Nanobody recognition of an actinomycete carrier domain

The target was a carrier domain-containing protein from Actinomycetes.

Target sequence: MWDESFGELLRKHLPLLESGDELTPDLSLRDFGLDSMGMVSLLSSLEDMYGVRFVDDALNDDNFATPETLWNALAAMR

Starting nanobody (binder), numbered sequentially: DVQLVESGGGLVQAGGSLRVSCAASGRTSSVILYGWFRQAPGKEREFVAAIFNFFSDTYYADSVKGRFTISRDSAKNTVYLQMNSLKPEDTAVYYCAAQDLRGDISGDLLSGYDYWGQGTQVTVSS

All structures and binding effects described here are model predictions, and experiments might show otherwise.

Trial 1 introduced F55->L and Y59->G into CDR2 of the starting binder, the initial template. F55 had rested against target R30, D35, S36, M39 and D61, and Y59 against target M37. Predicted affinity decreased. The variant could not be placed reliably, though losing both rings probably left less surface to cover the target.

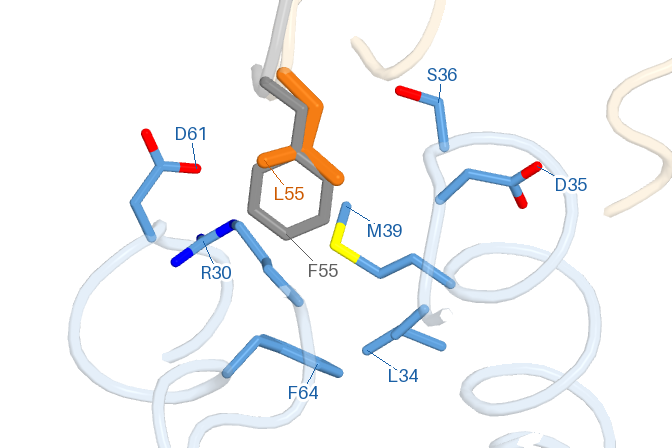
Binder F55->L beside target R30, M39 and D61, with the old side chain gray, the new one orange and target residues blue. Throughout, dashed lines are the polar contacts of just the one model drawn; some don't hold up in repeat predictions, and the text doesn't count them.

Trial 2 combined F52->I and Y59->Q in CDR2 with R102->I and L109->Y in CDR3. F52 had covered target S36, M37 and V40, Y59 and L109 had met M37, and R102 had formed a salt bridge with target D56. Predicted affinity fell, and the binding geometry was uncertain. Either the reshaping around M37 or the missing charge could have contributed.

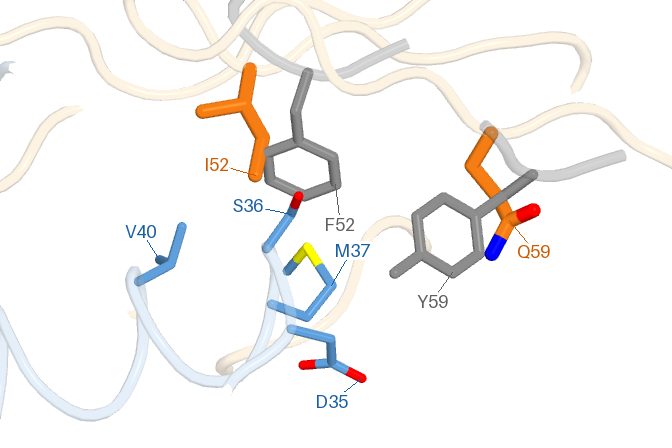
Binder F52->I and Y59->Q near target S36, M37 and V40.

Trial 3 paired F55->V with G107->V in CDR3, where the glycine had only grazed target M37 and V40. The result was a decrease in predicted affinity, with no dependable pose. Valine may have been too short to span the patch that F55 covered.

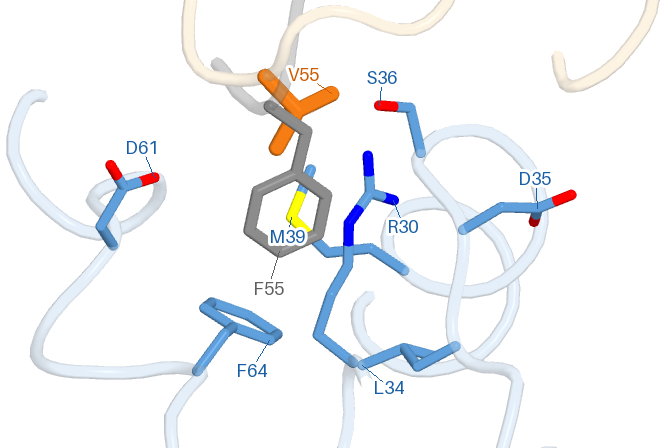
Binder F55->V, overlaid on the template's pose, near target R30, M39 and D61.

In trial 4, F52->R and G107->T changed two residues facing target M37 and V40. Predicted affinity dropped sharply. No reliable pose emerged, but a charge and a hydroxyl would plausibly be costly to bury against these nonpolar side chains.

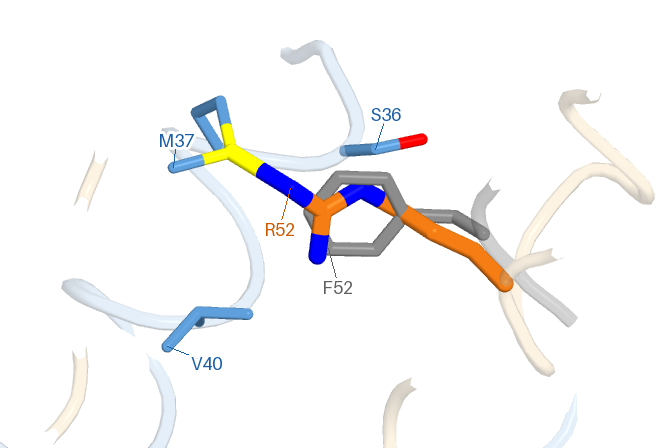
Binder F52->R beside target S36, M37 and V40.

Trial 5 made R27->G in CDR1, together with F52->L, F55->L and R102->I. Both arginines had paired with target D56, and both rings had bordered target S36. Predicted affinity decreased, and the complex was poorly defined. Charge pairing and aromatic surface were removed together, so their effects could not be separated.

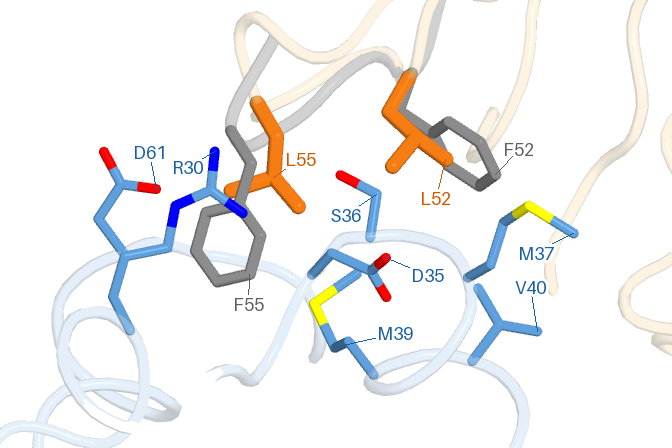
Binder F55->L and F52->L, overlaid on the template's pose, near target S36, M37 and M39.

Trial 6 tested S30->T, F52->A, F54->L and S106->G. Binder S30 had brushed target D56, and S106 target V40. F52 had covered target S36, M37 and V40, while binder F54 had touched target L59 and N60 and hydrogen-bonded through its backbone to S36. Predicted affinity was essentially unchanged, and the template stayed. A52 made little contact, but L54 additionally reached target M39 and F64, and R102 gained a salt bridge with target E47. Gains may have offset losses, and the ring at 52 was evidently dispensable in this combination.

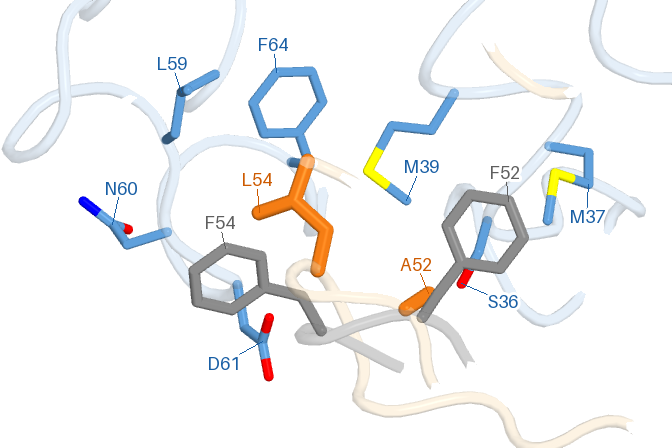
Binder F54->L and F52->A near target S36, M39, L59 and F64.

Trial 7 brought F52->M and Y59->K, replacing two rings that had lain against target M37. The predicted affinity went down. Without a trustworthy pose the cause was unclear, although lysine would be an unlikely partner for methionine.

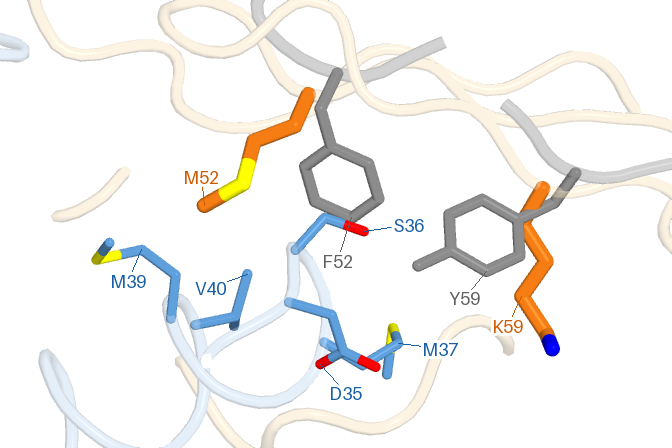
Binder F52->M and Y59->K near target S36, M37 and V40.

Trial 8 joined F55->W to G103->P. F55 had occupied the patch around target R30, M39 and D61, whereas G103, in CDR3, had no persistent contact. Predicted affinity increased, and this variant became the template. W55 gave up target S36 but extended to L34 and F64, suggesting that the larger indole filled the patch better. P103 made no lasting contact either, yet may have stiffened its loop, in which R102 gained a salt bridge with target E47.

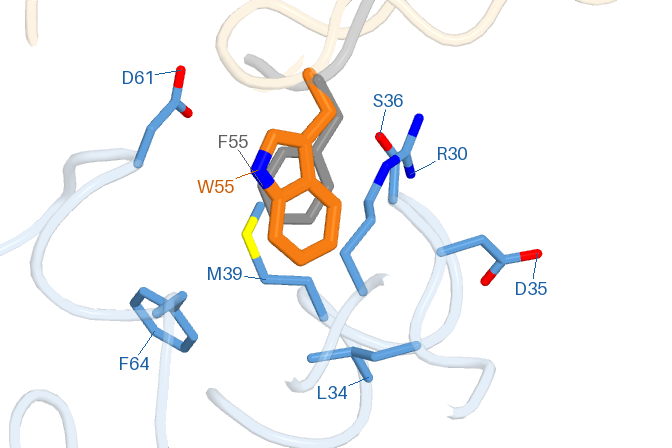
Binder F55->W among target R30, L34, M39, D61 and F64.

Trial 9 comprised S29->G and I32->V in CDR1, F54->L and G107->P. In the template, S29 had hydrogen-bonded to target D56, I32 had touched target V40, binder F54 had met target M39, L59 and N60, and G107 had skimmed target M37 and V40. Predicted affinity rose, and all four mutations were carried forward. G29 bonded backbone to backbone with D56, and V32 added L59. L54 reached target F64 and made a backbone hydrogen bond to target S36, while P107 settled against target M37, V40 and S41. A closer overall fit probably outweighed the loss of the bridge from R102 to target E47.

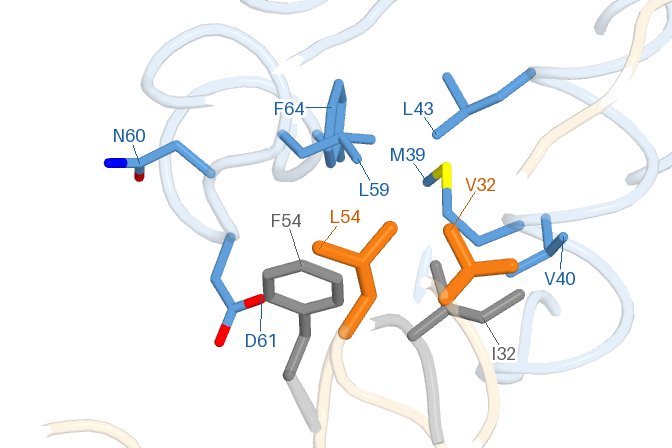
Binder F54->L and I32->V near target V40, L59 and F64.

Trial 10 applied V32->T, L54->I, W55->P and S56->G. V32 had contacted target V40 and L59, L54 target S36, L59 and F64, and W55 its broad patch, now including a backbone hydrogen bond to target D61. Binder S56 had lightly touched S36. A large decrease in predicted affinity followed. P55 met only target R30, S36 and M39, T32 made faint contacts, and the backbones at binder 54 and 57 lost their bonds to S36. Proline, lacking both the indole and an amide hydrogen, probably contributed much of the loss.

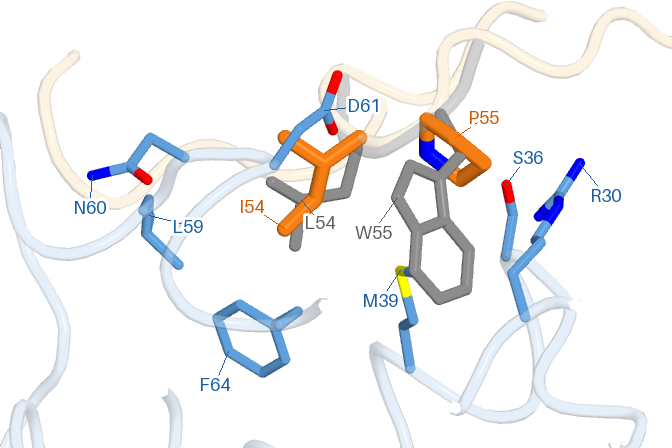
Binder W55->P and L54->I near target R30, M39, L59 and F64.

In trial 11, W55->F was accompanied by L101->Y. W55 had spanned target R30 to F64, and L101, in CDR3, had nestled against target L43, S44, E47 and F54. Predicted affinity decreased steeply. F55 retained most of the indole's partners, and Y101 hydrogen-bonded to S44 and E47 but left target F54. Elsewhere, G29 lost its bond to target D56, and V32 and F52 lost target V40. The bulkier tyrosine may have shifted the binder, although the smaller ring at 55 could share the blame.

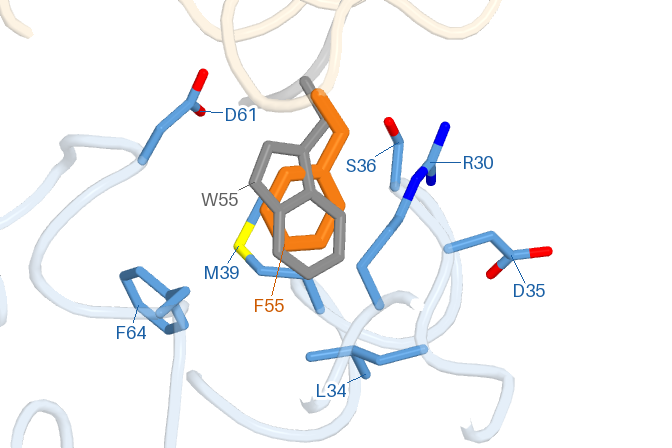
Binder W55->F beside target R30, L34, M39 and F64.

Trial 12 made F52->Y and D57->Y in CDR2. F52 had covered target S36, M37 and V40. D57 had formed a salt bridge with target R30 and hydrogen bonds with both the side chain and backbone of S36. Predicted affinity was much lower. Y57 hydrogen-bonded to R30 but lost the bridge and the bonds to S36, and Y52 left M37. A compact carboxylate seemed to suit this polar site far better than a neutral ring.

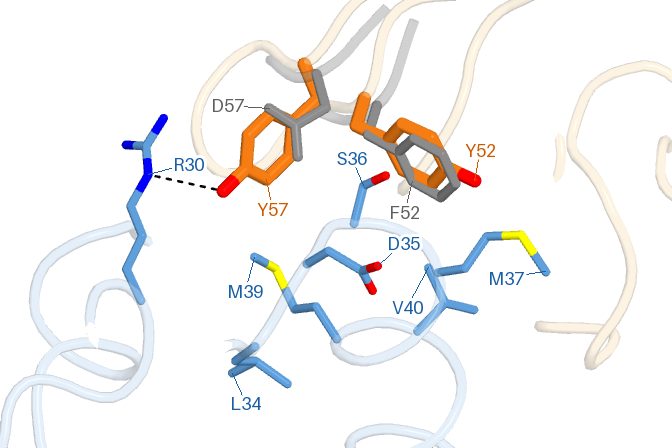
Binder D57->Y and F52->Y near target R30, S36 and M37.

Trial 13 combined F52->Y, L54->K, Y59->S and I105->P. F52 had lain against target S36, M37 and V40, and L54 against target L59 and F64. Y59 had by now only grazed target D35 and M37, while I105 had made a backbone hydrogen bond to target S44. Predicted affinity fell heavily, leaving no credible pose. Lysine probably suited the nonpolar site poorly, and proline may have disrupted the backbone bond.

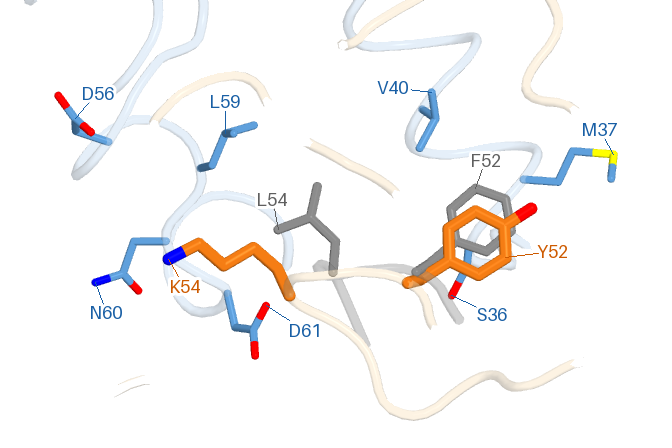
Binder L54->K and F52->Y near target S36, V40 and L59.

Trial 14 introduced G29->K, F52->M, W55->Q and P103->Y. G29 had bonded to the backbone of target D56, F52 and W55 had flanked target S36, and P103 had come to rest on target E47, D48 and R53. There was a marked decrease in predicted affinity. The pose was unresolved, but all three CDRs had been altered, and glutamine could hardly replace the indole's surface.

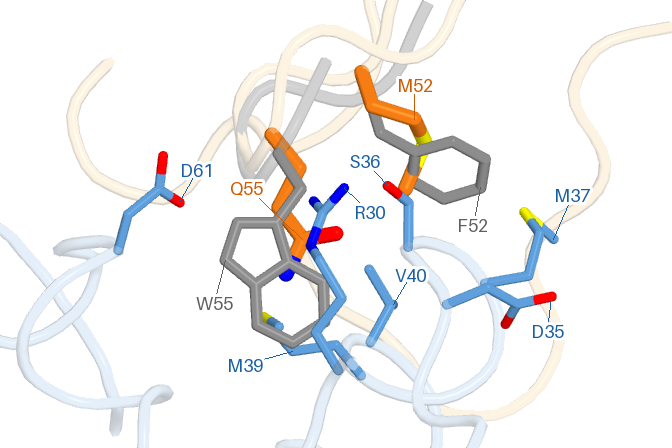
Binder W55->Q and F52->M near target R30, M37 and M39.

Trial 15 paired S30->R with I105->K. Binder S30 had made only glancing contact with target F54, V55 and L59, and I105 had bonded through its backbone to target S44. Predicted affinity increased, making this the new template. Binder R30 formed a salt bridge with target E47, hydrogen-bonded to the backbone of target F54 and lay along target R53 and V55. K105 kept the existing bond. The arginine's reach and charge were the likelier source of the gain, despite the nearby positive charge of R53.

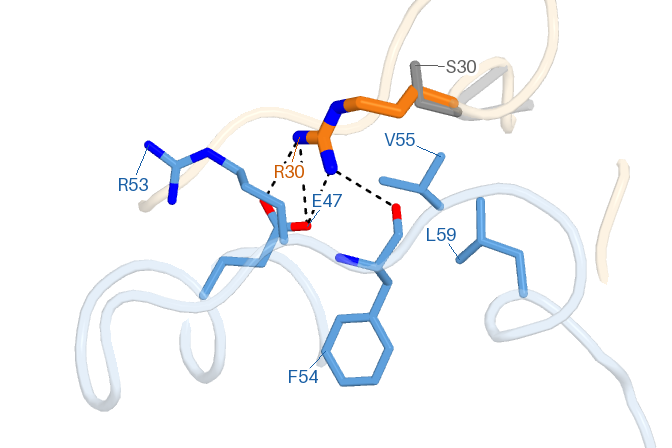
Binder S30->R among target E47, R53, F54 and V55.

Trial 16 tested R30->H, Y59->W, R102->Y and S106->Q. Binder R30 had bridged to target E47, and Y59 had brushed target D35 and M37. R102 and S106 had hydrogen-bonded to target S44 and S41, respectively. Predicted affinity declined greatly. Y102 and Q106 preserved those bonds, but H30 offered E47 only a hydrogen bond. W59 pressed against target S36 and M37, while L54 and W55 lost their backbone bonds. Weaker charge pairing and a crowded CDR2 were both plausible causes.

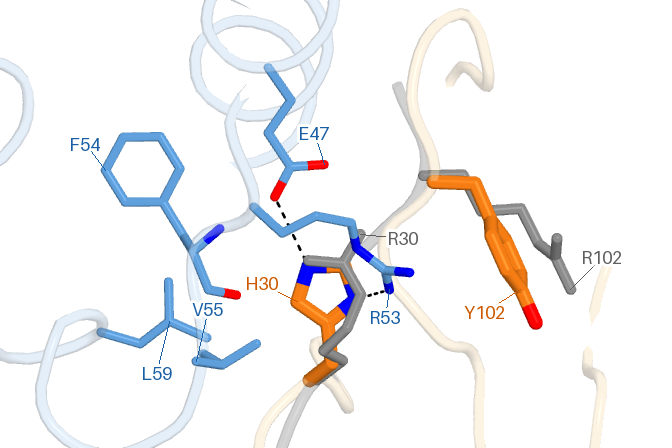
Binder R30->H and R102->Y, with target E47, R53 and F54.

Trial 17 made G29->I and Y59->S. G29 had bonded to the backbone of target D56, and Y59 had lightly touched target D35 and M37. Predicted affinity decreased. I29 still touched D56 but lost the hydrogen bond, and S59 fell out of steady contact. A branched side chain may have hindered the close backbone approach that glycine allowed.

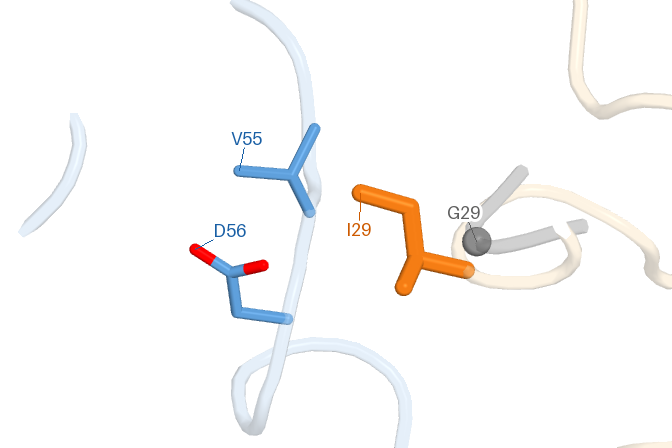
Binder G29->I beside target V55 and D56.

The best design was the template from trial 15, carrying S29->G, S30->R, I32->V, F54->L, F55->W, G103->P, I105->K and G107->P. Its interface was modelled with confidence, and its predicted affinity was far above that of the starting binder.

Final sequence: DVQLVESGGGLVQAGGSLRVSCAASGRTGRVVLYGWFRQAPGKEREFVAAIFNLWSDTYYADSVKGRFTISRDSAKNTVYLQMNSLKPEDTAVYYCAAQDLRPDKSPDLLSGYDYWGQGTQVTVSS

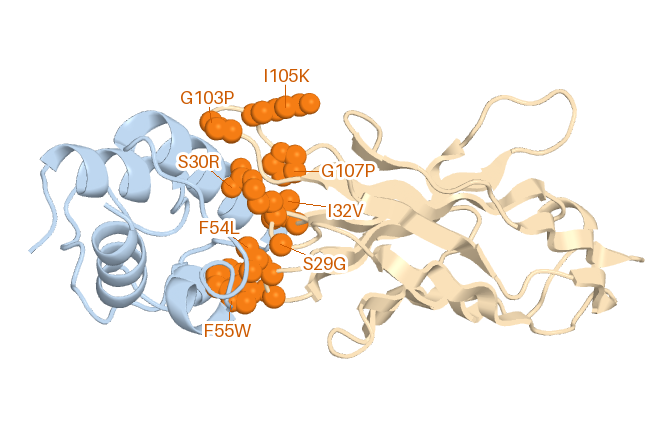
The final complex, with the target pale blue, the binder pale orange and side chains that differ from the start as orange spheres.

For this target, the predictions favored a CDR2 with tryptophan at 55 over target L34, M39 and F64, leucine at 54 against target L59 and F64, and aspartate at 57 for target R30 and S36. In CDR1 they favored glycine at 29 beside target D56, a small nonpolar residue at 32 against target V40, and arginine at 30 reaching target E47. In CDR3 they favored leucine at 101 against target L43 and F54, prolines at 103 and 107, and a backbone free to hydrogen-bond with target S44.

Combinations that shrank residue 55, removed the charge at 30 or 57, enlarged 29 or 101, replaced Y59, or put polar groups against the nonpolar patches were disfavored. Phenylalanine at 52 suited target M37 and V40, although alanine was tolerated in one setting. Because mutations always came in groups, each of these preferences remained an inference.